Editing an antibody Fv against RsfS

The target is ribosomal silencing factor RsfS from Ichthyocystis: MDDLLHQLIINTLETHKAQDVVFLDTSSFSTIFDSMIVASVGNPRHVQALGRYLVEALRKDKYQIVGVEGEGDGNWILIDAGVTIIHIMLTEVREYYAIEELWNKSPGSSRK

The starting Fv, numbered sequentially along each chain: VH: EVQLQESGAELMKPGASVKISCKATGYTFTDYYMEWIKQRPGHSLEWIGEIDPKKGYTYYNEKVKGKVTFTADASSNTAYMQLSSLTSEDSAVYYCARNKLGDSYWGQGTTLTVSS VL: DIELTQSPATLSVTPGDSVSLSCRASQSVVYLLHWYQQKSHESPRLLIKYTDELESGIPSRFSGSGSGTDFTLSINSVETEDFGVYFCQQAIPGRRTFGGGTKLDIK

Predicted starting complex, target first:
């Protein structure tokens, strides 16, 4: 677990007014990544701005960015920071898909 | 048992409009988005978009902007996709689907043929 | 736009063989990758969701693996009912892309 990386991500999101920032330790459920951070905001422009701010913060501190998806539509941005995955979503999109339910179960559980 | 039943095959002329329906049974219609997917002969699947039948919000693939309109009628548990200004490029099988996390249900497909 | 490249385009196998089908994304999709099977004249059927989670009712001979840009669908001991076309899909809302497909022929 990279506490400095998580702290940078959470601080960046909170500084730029993301809501309901949730950290999930996924290391017991996934061999692909160790942690996931989910945040939401109320409009597409704010989703896009958060994505840009987070990418800039990660680059400034020399963290690897493997990929960024969804920047252009403002509904759901996925940022792959290697061991940590970040989801930035519209509030209604987050509520509908409820993706953190896939990962907040006992080890070995699937989505309910 | 969840079932999605689409309307029958359509033969249309270029420039016309067509409305394809998808009737849902076996679940609470307004609790799930309805997706639409296109498959041209010999081509892969192409996601067109989806509608929230409770709130009426629609989400479209940018490639179909201005071509496609989704609606939903909660009283009949039916989703609709309207295609306008038809061209031969619109000839395809069109599927409705409910593909939320952990679930996957597809209609049988509606074949649209646009002939000059 | 993310492109999904599937290979090979066609794979001919004898029942009982084990095979792997490849899907490569032009950019990382992390884990948001699904696999579908489509038999002739049928709607697609979801096989594997989120890289490696087997859909309910799918035989355990199917499995998925991969991460980032490189993903694999594996079939252990192919059965005659498995032939058809296999598609990968990245599932981020607002832009969902399918691969071009791999046709599995049984010979």
């Amino acid at each position: 677990m990279d506490d400095l990386l998580h702290q940078l991500i959470i601080n960046t999101l909170e500084t730029h007014k993301a809501q309901d920032v949730v950290f999930l330790d996924t290391s017991s459920f996934s061999t692909i990544f160790d942690s996931m951070i989910v945040a939401s905001v109320g409009n597409p422009r704010h989703v896009q701005a958060l994505g840009r701010y987070l990418v800039e913060a990660l680059r400034k501190d020399k963290y690897q960015i493997v990929g960024v998806e969804g920047e252009g539509d403002g509904n759901w941005i996925l940022i792959d920071a290697g061991v940590t995955i970040i989801h930035i979503m519209l509030t209604e999109v987050r509520e509908y898909y409820a993706i953190e339910e896939l990962w907040n179960k006992s080890p070995g559980s699937s989505r309910k | 048992e969840v079932q999605l039943q689409e309307s029958g095959a359509e033969l249309m002329k270029p420039g016309a409009s067509v409305k394809i329906s998808c009737k849902a049974t076996g679940y609470t219609f307004t609790d799930y988005y309805m997706e639409w997917i296109k498959q041209r002969p010999g081509h892969s699947l192409e996601w067109i978009g989806e509608i929230d039948p409770k709130k009426g919000y629609t989400y479209y693939n940018e490639k179909v902007k201005g071509k496609v309109t989704f609606t939903a009628d909660a009283s009949s548990n039916t989703a609709y996709m309207q295609l306008s200004s038809l061209t031969s490029e619109d000839s395809a099988v069109y599927y409705c689907a409910r593909n939320k996390l952990g679930d996957s249900y597809w209609g049988q497909g509606t074949t649209l043929t646009v002939s000059s | 736009d993310i492109e999904l490249t599937q290979s090979p385009a066609t794979l001919s196998v004898t029942p009982g063989d084990s095979v792997s089908l490849s899907c490569r994304a032009s950019q990382s999709v992390v884990y948001l990758l699904h696999w579908y099977q489509q038999k002739s004249h049928e709607s697609p059927r979801l096989l594997i969701k989120y890289t490696d989670e087997l859909e309910s009712g799918i035989p355990s001979r199917f499995s998925g693996s991969g991460s980032g840009t490189d993903f694999t669908l594996s079939i252990n001991s192919v059965e005659t009912e498995d032939f058809g076309v296999y598609f990968c899909q990245q599932a981020i809302p607002g832009r969902r892309t399918f691969g071009g497909g791999t046709k599995l022929d049984i010979k």

Every structure and binding effect here is computed rather than measured.

Step 1. The starting Fv is the reference, and the edits are heavy-chain D31P+Y33E+L101A and light-chain S28L. D31 grazes target Y96, Y33 packs and backbone-bonds there, L101 contacts target Y97 and I99, and S28 touches target V66 and hydrogen-bonds to D80. Should these edits be made, predicted recognition deteriorates sharply. No reliable pose emerges; stripping two large side chains from the target's tyrosines may contribute.

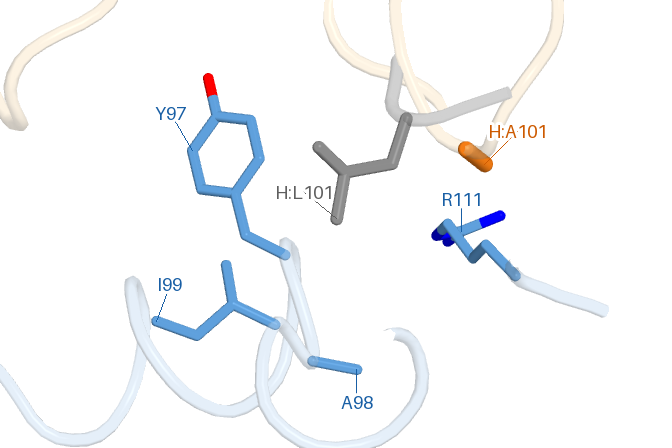
Heavy-chain L101A overlaid on the reference pose near target Y97 and I99, with the old side chain gray, the new orange and the target blue. Each close-up shows one of several predicted models, with close polar atoms joined by dashes; the text goes by what most predictions agree on, which may be fewer bonds.

Step 2. Heavy-chain Y33E joins light-chain S28T+Y31V+L32Y. Besides Y33 and S28, this replaces L32, which touches target L78, and Y31, which nestles against target F33, M36, H87 and W103 and hydrogen-bonds to H87. Against the reference, the variant loses heavily on predicted affinity. Its placement is uncertain, but valine probably cannot fill the tyrosine's space and cannot supply its hydroxyl.

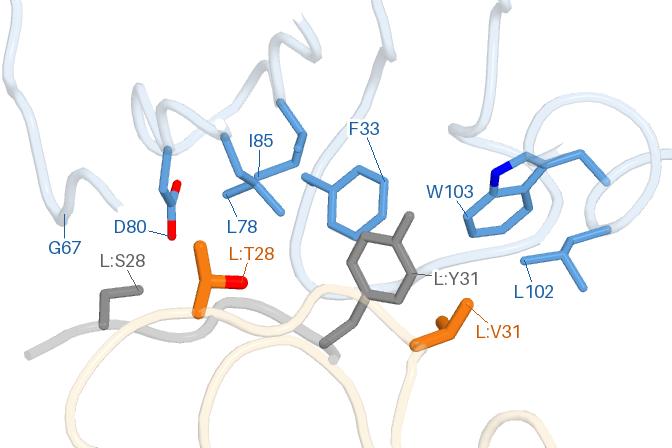
Light-chain Y31V+S28T near target F33, D80 and W103.

Step 3. Heavy-chain K100Y accompanies light-chain V30F+Y31E+P93L. K100 lies against target Y96 and hydrogen-bonds to its backbone; V30 touches target F33, L78, D80 and I85; P93 meets target W76 and Y97. The predicted outcome is a large loss of affinity. The pose is unresolved. Putting a charge in Y31's largely hydrophobic surroundings is one plausible cost.

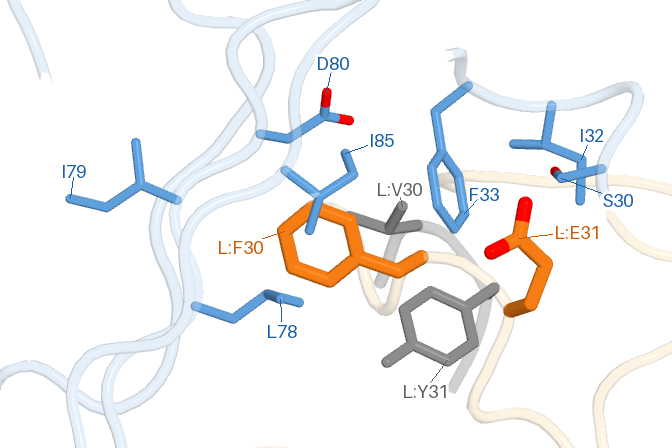
Light-chain Y31E+V30F overlaid on the reference pose near target F33, L78 and D80.

Step 4. The edits are heavy-chain Y33G+G102N and light-chain L32W+E53V. Y33 holds target Y96, L32 meets target L78, and G102 and E53 brush target R111. This variant is dropped, being predicted to bind worse. The pose shifts: W32 reaches target W76, L78, H87 and I99, but G33 scarcely touches Y96 and heavy-chain K100 lets go of it. New contacts, including other hydrogen bonds to Y96, apparently do not compensate.

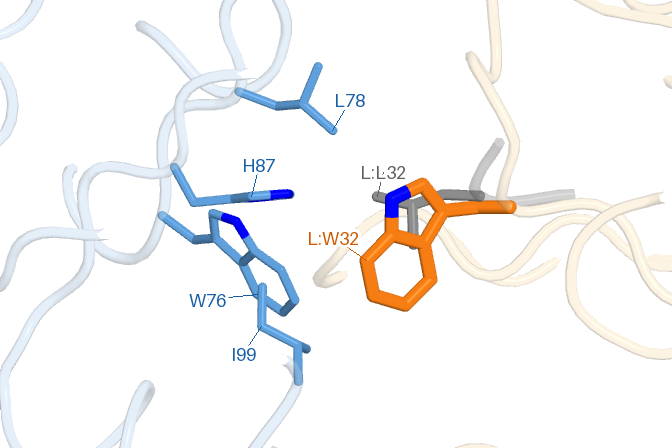
Light-chain L32W among target W76, L78, H87 and I99.

Step 5. Heavy-chain Y32W pairs with light-chain P93I. Y32 only skims target Y96, while P93 rests on target W76 and Y97. According to the prediction, the pair makes the binder worse at holding the target. No dependable pose results. Proline restricts the backbone, so replacing it may disturb CDR-L3, although the bulky tryptophan could also be responsible.

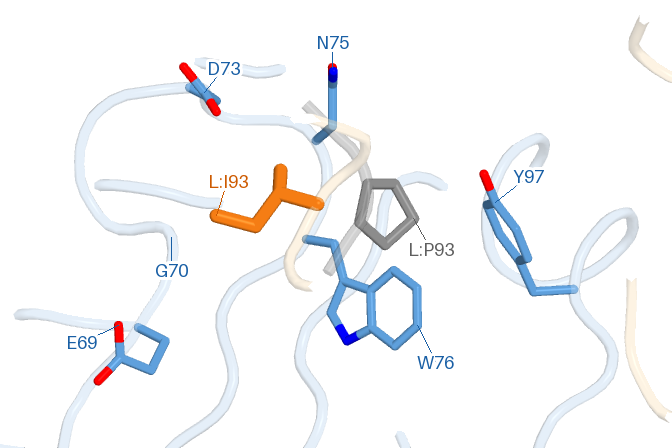
Light-chain P93I near target W76 and Y97.

Step 6. Light-chain V30F+I92V changes the valine on the target's L78 and D80 patch and the isoleucine against target E69. The computed comparison with the reference comes out worse. F30 keeps L78 and D80 but loses F33 and I85, V92 hardly reaches E69, and light-chain S28 loses its bond to D80. Phenylalanine may suit this partly acidic patch poorly, adding bulk without a hydrogen-bond donor.

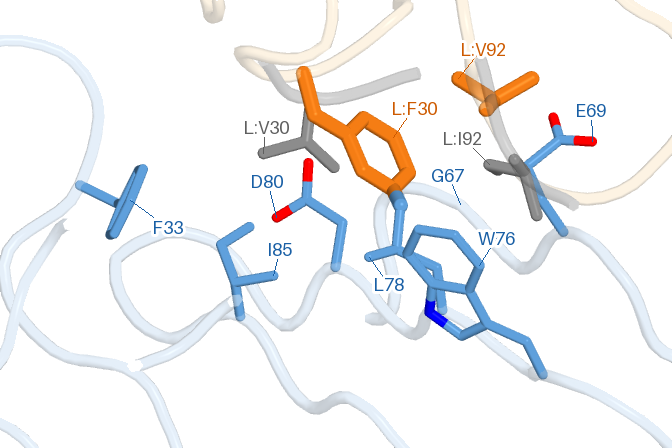
Light-chain V30F+I92V near target E69, L78 and D80.

Step 7. Heavy-chain D31N+L101K comes with light-chain T51I+R96Y. D31 grazes target Y96, L101 covers target Y97 and I99, T51 touches target I32, and R96 hydrogen-bonds to target Y97. With these edits, recognition is expected to deteriorate. K101 leaves its hydrophobic partners, I51 barely meets I32, and the new light-chain tyrosine finds no stable contact. Losing both interactions with Y97 is a likely cost.

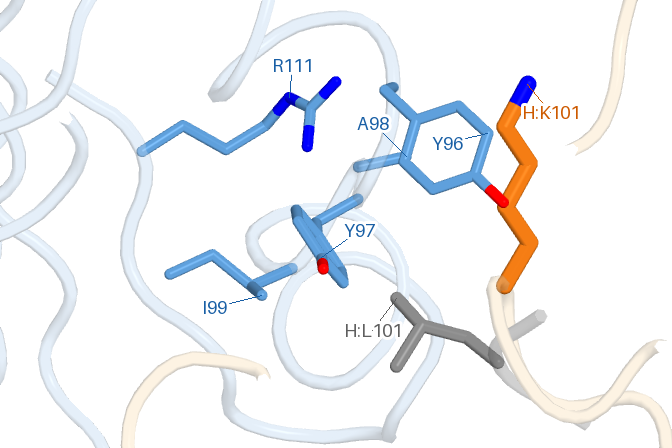
Heavy-chain L101K near target Y96, Y97 and I99.

Step 8. Light-chain Q27K+E53D alters two marginal residues: Q27 brushes target V68 and E69, and E53 brushes target R111. Against the reference, the variant roughly ties on predicted affinity and is not retained. K27 forms a salt bridge with E69, and D53 with R111. Such peripheral charge pairs may barely repay the cost of shedding water.

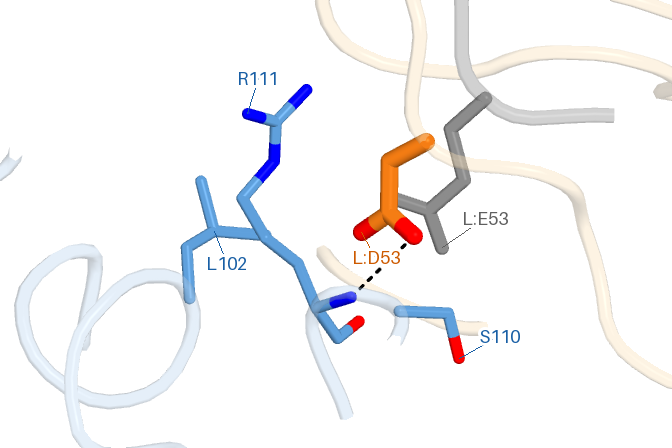
Light-chain E53D near target L102 and R111.

Step 9. Heavy-chain D31T+Y33T joins light-chain V29E+I92L. D31 and Y33 face target Y96, I92 touches target E69, and V29 has no lasting target contact. The prediction is a steep loss of affinity, with no trustworthy pose. Threonine probably cannot replace the ring against Y96, though glutamate at 29 might also unsettle CDR-L1.

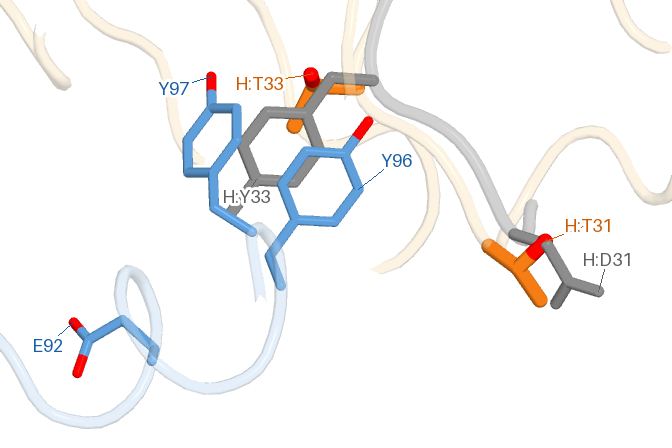
Heavy-chain Y33T+D31T overlaid on the reference pose near target Y96 and Y97.

Step 10. Heavy-chain K100S accompanies light-chain V30L+T51A+R96G. The old residues engage target Y96, the L78 patch, I32 and Y97, respectively. The variant is discarded, as predicted binding is far weaker. Its pose is unsettled; shortening both long side chains that reach the target's tyrosines may be costly.

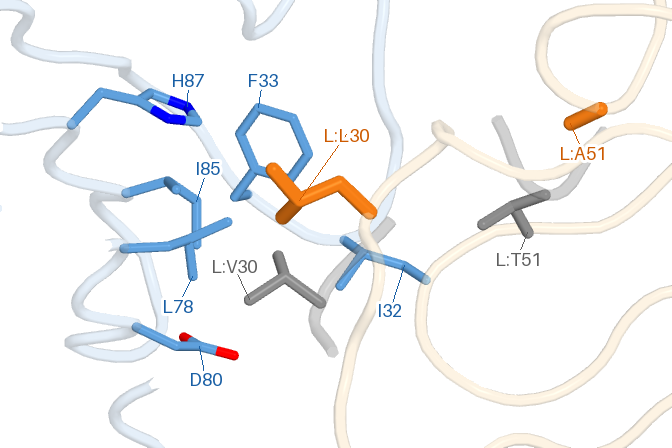
Light-chain V30L+T51A near target I32, F33 and L78.

Step 11. Heavy-chain L101M pairs with light-chain Y50F. L101 sits on target Y97 and I99, and Y50 on target L102. According to the prediction, the binder holds the target about as well as before, so the reference stays. M101 keeps both partners and adds target W76, while F50 still meets L102. The hydroxyl at 50 appears dispensable here.

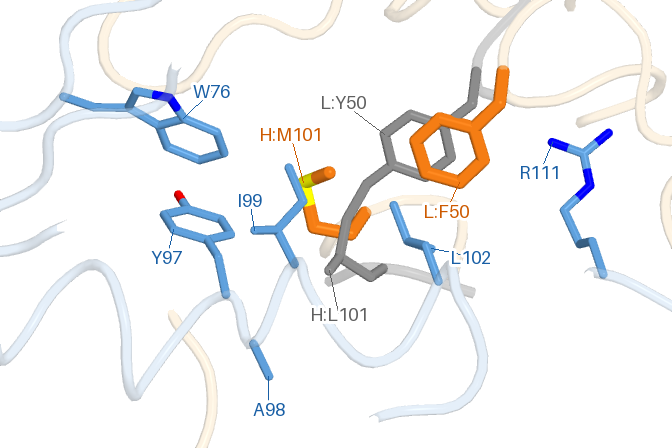
Heavy-chain L101M and light-chain Y50F near target W76, Y97, I99 and L102.

Step 12. Heavy-chain Y57R+L101Y+G102P comes with light-chain V30Y. Y57 has no stable contact, L101 touches target Y97 and I99, G102 skims target R111, and V30 occupies the L78 patch. The computed comparison comes out better, and all four edits enter the reference. In a shifted pose, R57 and heavy-chain K55 form salt bridges with target E92, and Y30 lies on target L78, D80 and I85. Y101 and P102 make no steady contact, and heavy-chain K100 loses its backbone bond. Charge pairing at E92 may help, but no edit is isolated.

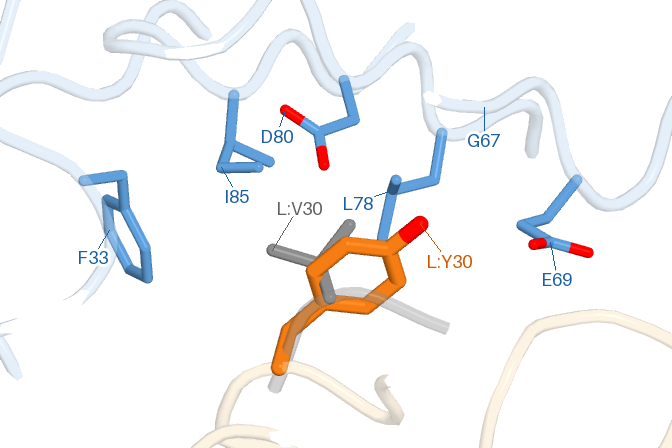
Light-chain V30Y near target L78, D80 and I85.

Step 13. The edits are heavy-chain K55R and light-chain T51I. K55 packs and forms a salt bridge with target E92; T51 now lacks a steady contact. With both made, predicted recognition improves greatly, giving a new reference. R55 packs on E92 without the salt bridge, I51 stays off the target, and light-chain Y30 gains a hydrogen bond to target D80. These modest changes do not explain so large a gain.

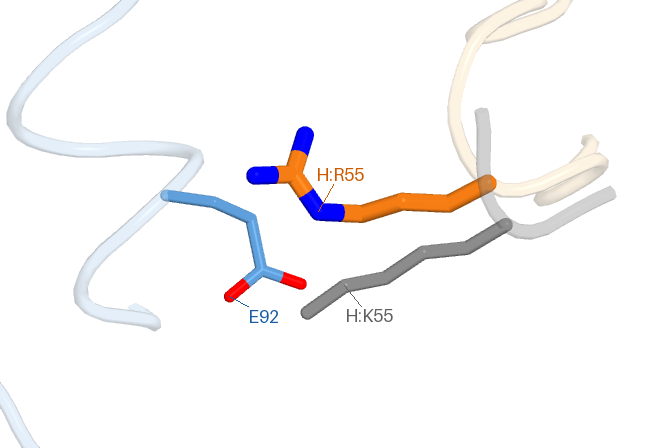
Heavy-chain K55R beside target E92.

Step 14. Heavy-chain Y33F pairs with light-chain Y30H. Y33 contacts target Y96 and Y97, with a backbone hydrogen bond to Y96; Y30 covers target L78, D80 and I85 and bonds to D80. Against the reference, the variant loses on predicted affinity. F33 touches target E92 and Y96 but loses the bond and Y97. H30 bonds to target E69 and D80 but leaves I85. Either position may need tyrosine's combination of reach and polarity.

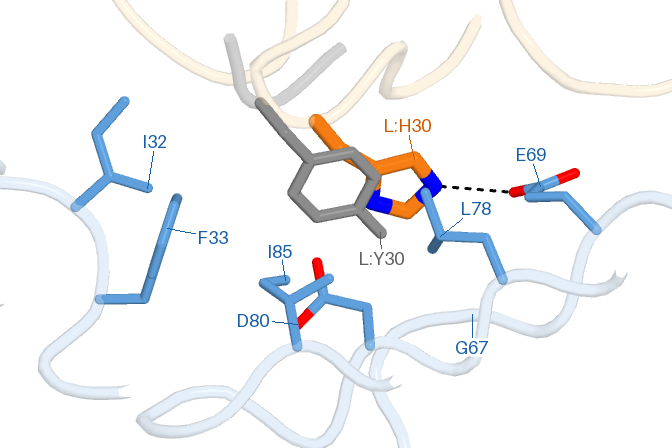
Light-chain Y30H near target E69, L78, D80 and I85.

Step 15. Heavy-chain D31Y+Y32F+Y59N joins light-chain R96I. D31 and Y32 graze target Y96, Y59 rests on target N75, and R96 hydrogen-bonds to target Y97. The predicted outcome is a large loss of affinity, without a credible pose. Isoleucine cannot make arginine's bond, one possible cause among four edits.

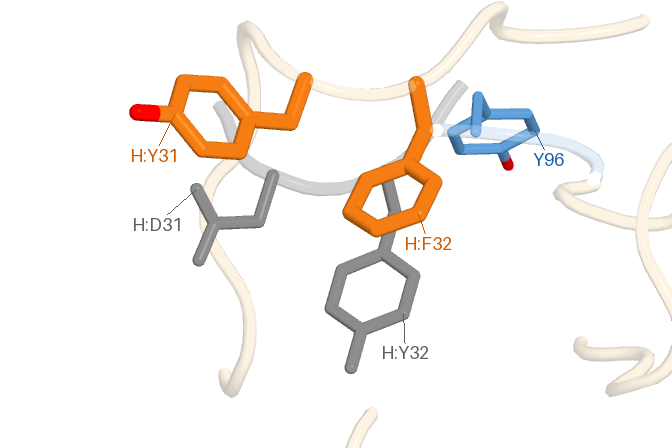
Heavy-chain Y32F+D31Y overlaid on the reference pose near target Y96.

The best design comes from step 13 and carries heavy-chain K55R+Y57R+L101Y+G102P and light-chain V30Y+T51I. It is predicted to bind far better than the start, with a confidently modelled interface.

Its sequence: VH: EVQLQESGAELMKPGASVKISCKATGYTFTDYYMEWIKQRPGHSLEWIGEIDPKRGRTYYNEKVKGKVTFTADASSNTAYMQLSSLTSEDSAVYYCARNKYPDSYWGQGTTLTVSS VL: DIELTQSPATLSVTPGDSVSLSCRASQSVYYLLHWYQQKSHESPRLLIKYIDELESGIPSRFSGSGSGTDFTLSINSVETEDFGVYFCQQAIPGRRTFGGGTKLDIK

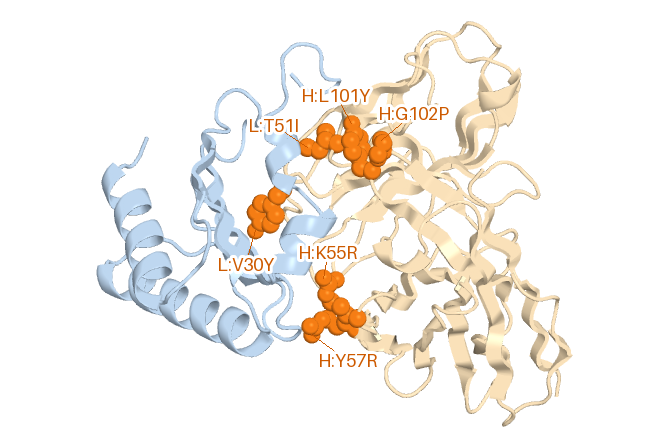
The final complex, with the target pale blue, the binder pale orange and changed side chains as orange spheres.

The predictions favor surrounding the target's helical Y96 and Y97 with heavy-chain Y33 and K100, plus hydrogen bonds from heavy-chain E50 and light-chain R96. They favor light-chain Y31 against target F33, M36, H87 and W103, and light-chain Y30 on the strand residues L78, D80 and I85, where it offers both a ring and a donor. Arginines at heavy-chain 55 and 57 suit target E92, light-chain P93 fits against target W76, and an aromatic at light-chain 50 covers target L102.

The predictions discourage replacing heavy-chain Y33 or K100, or light-chain Y31, P93 or R96, although those edits always came with others. Extra peripheral salt bridges or additional packing do not by themselves ensure a predicted gain.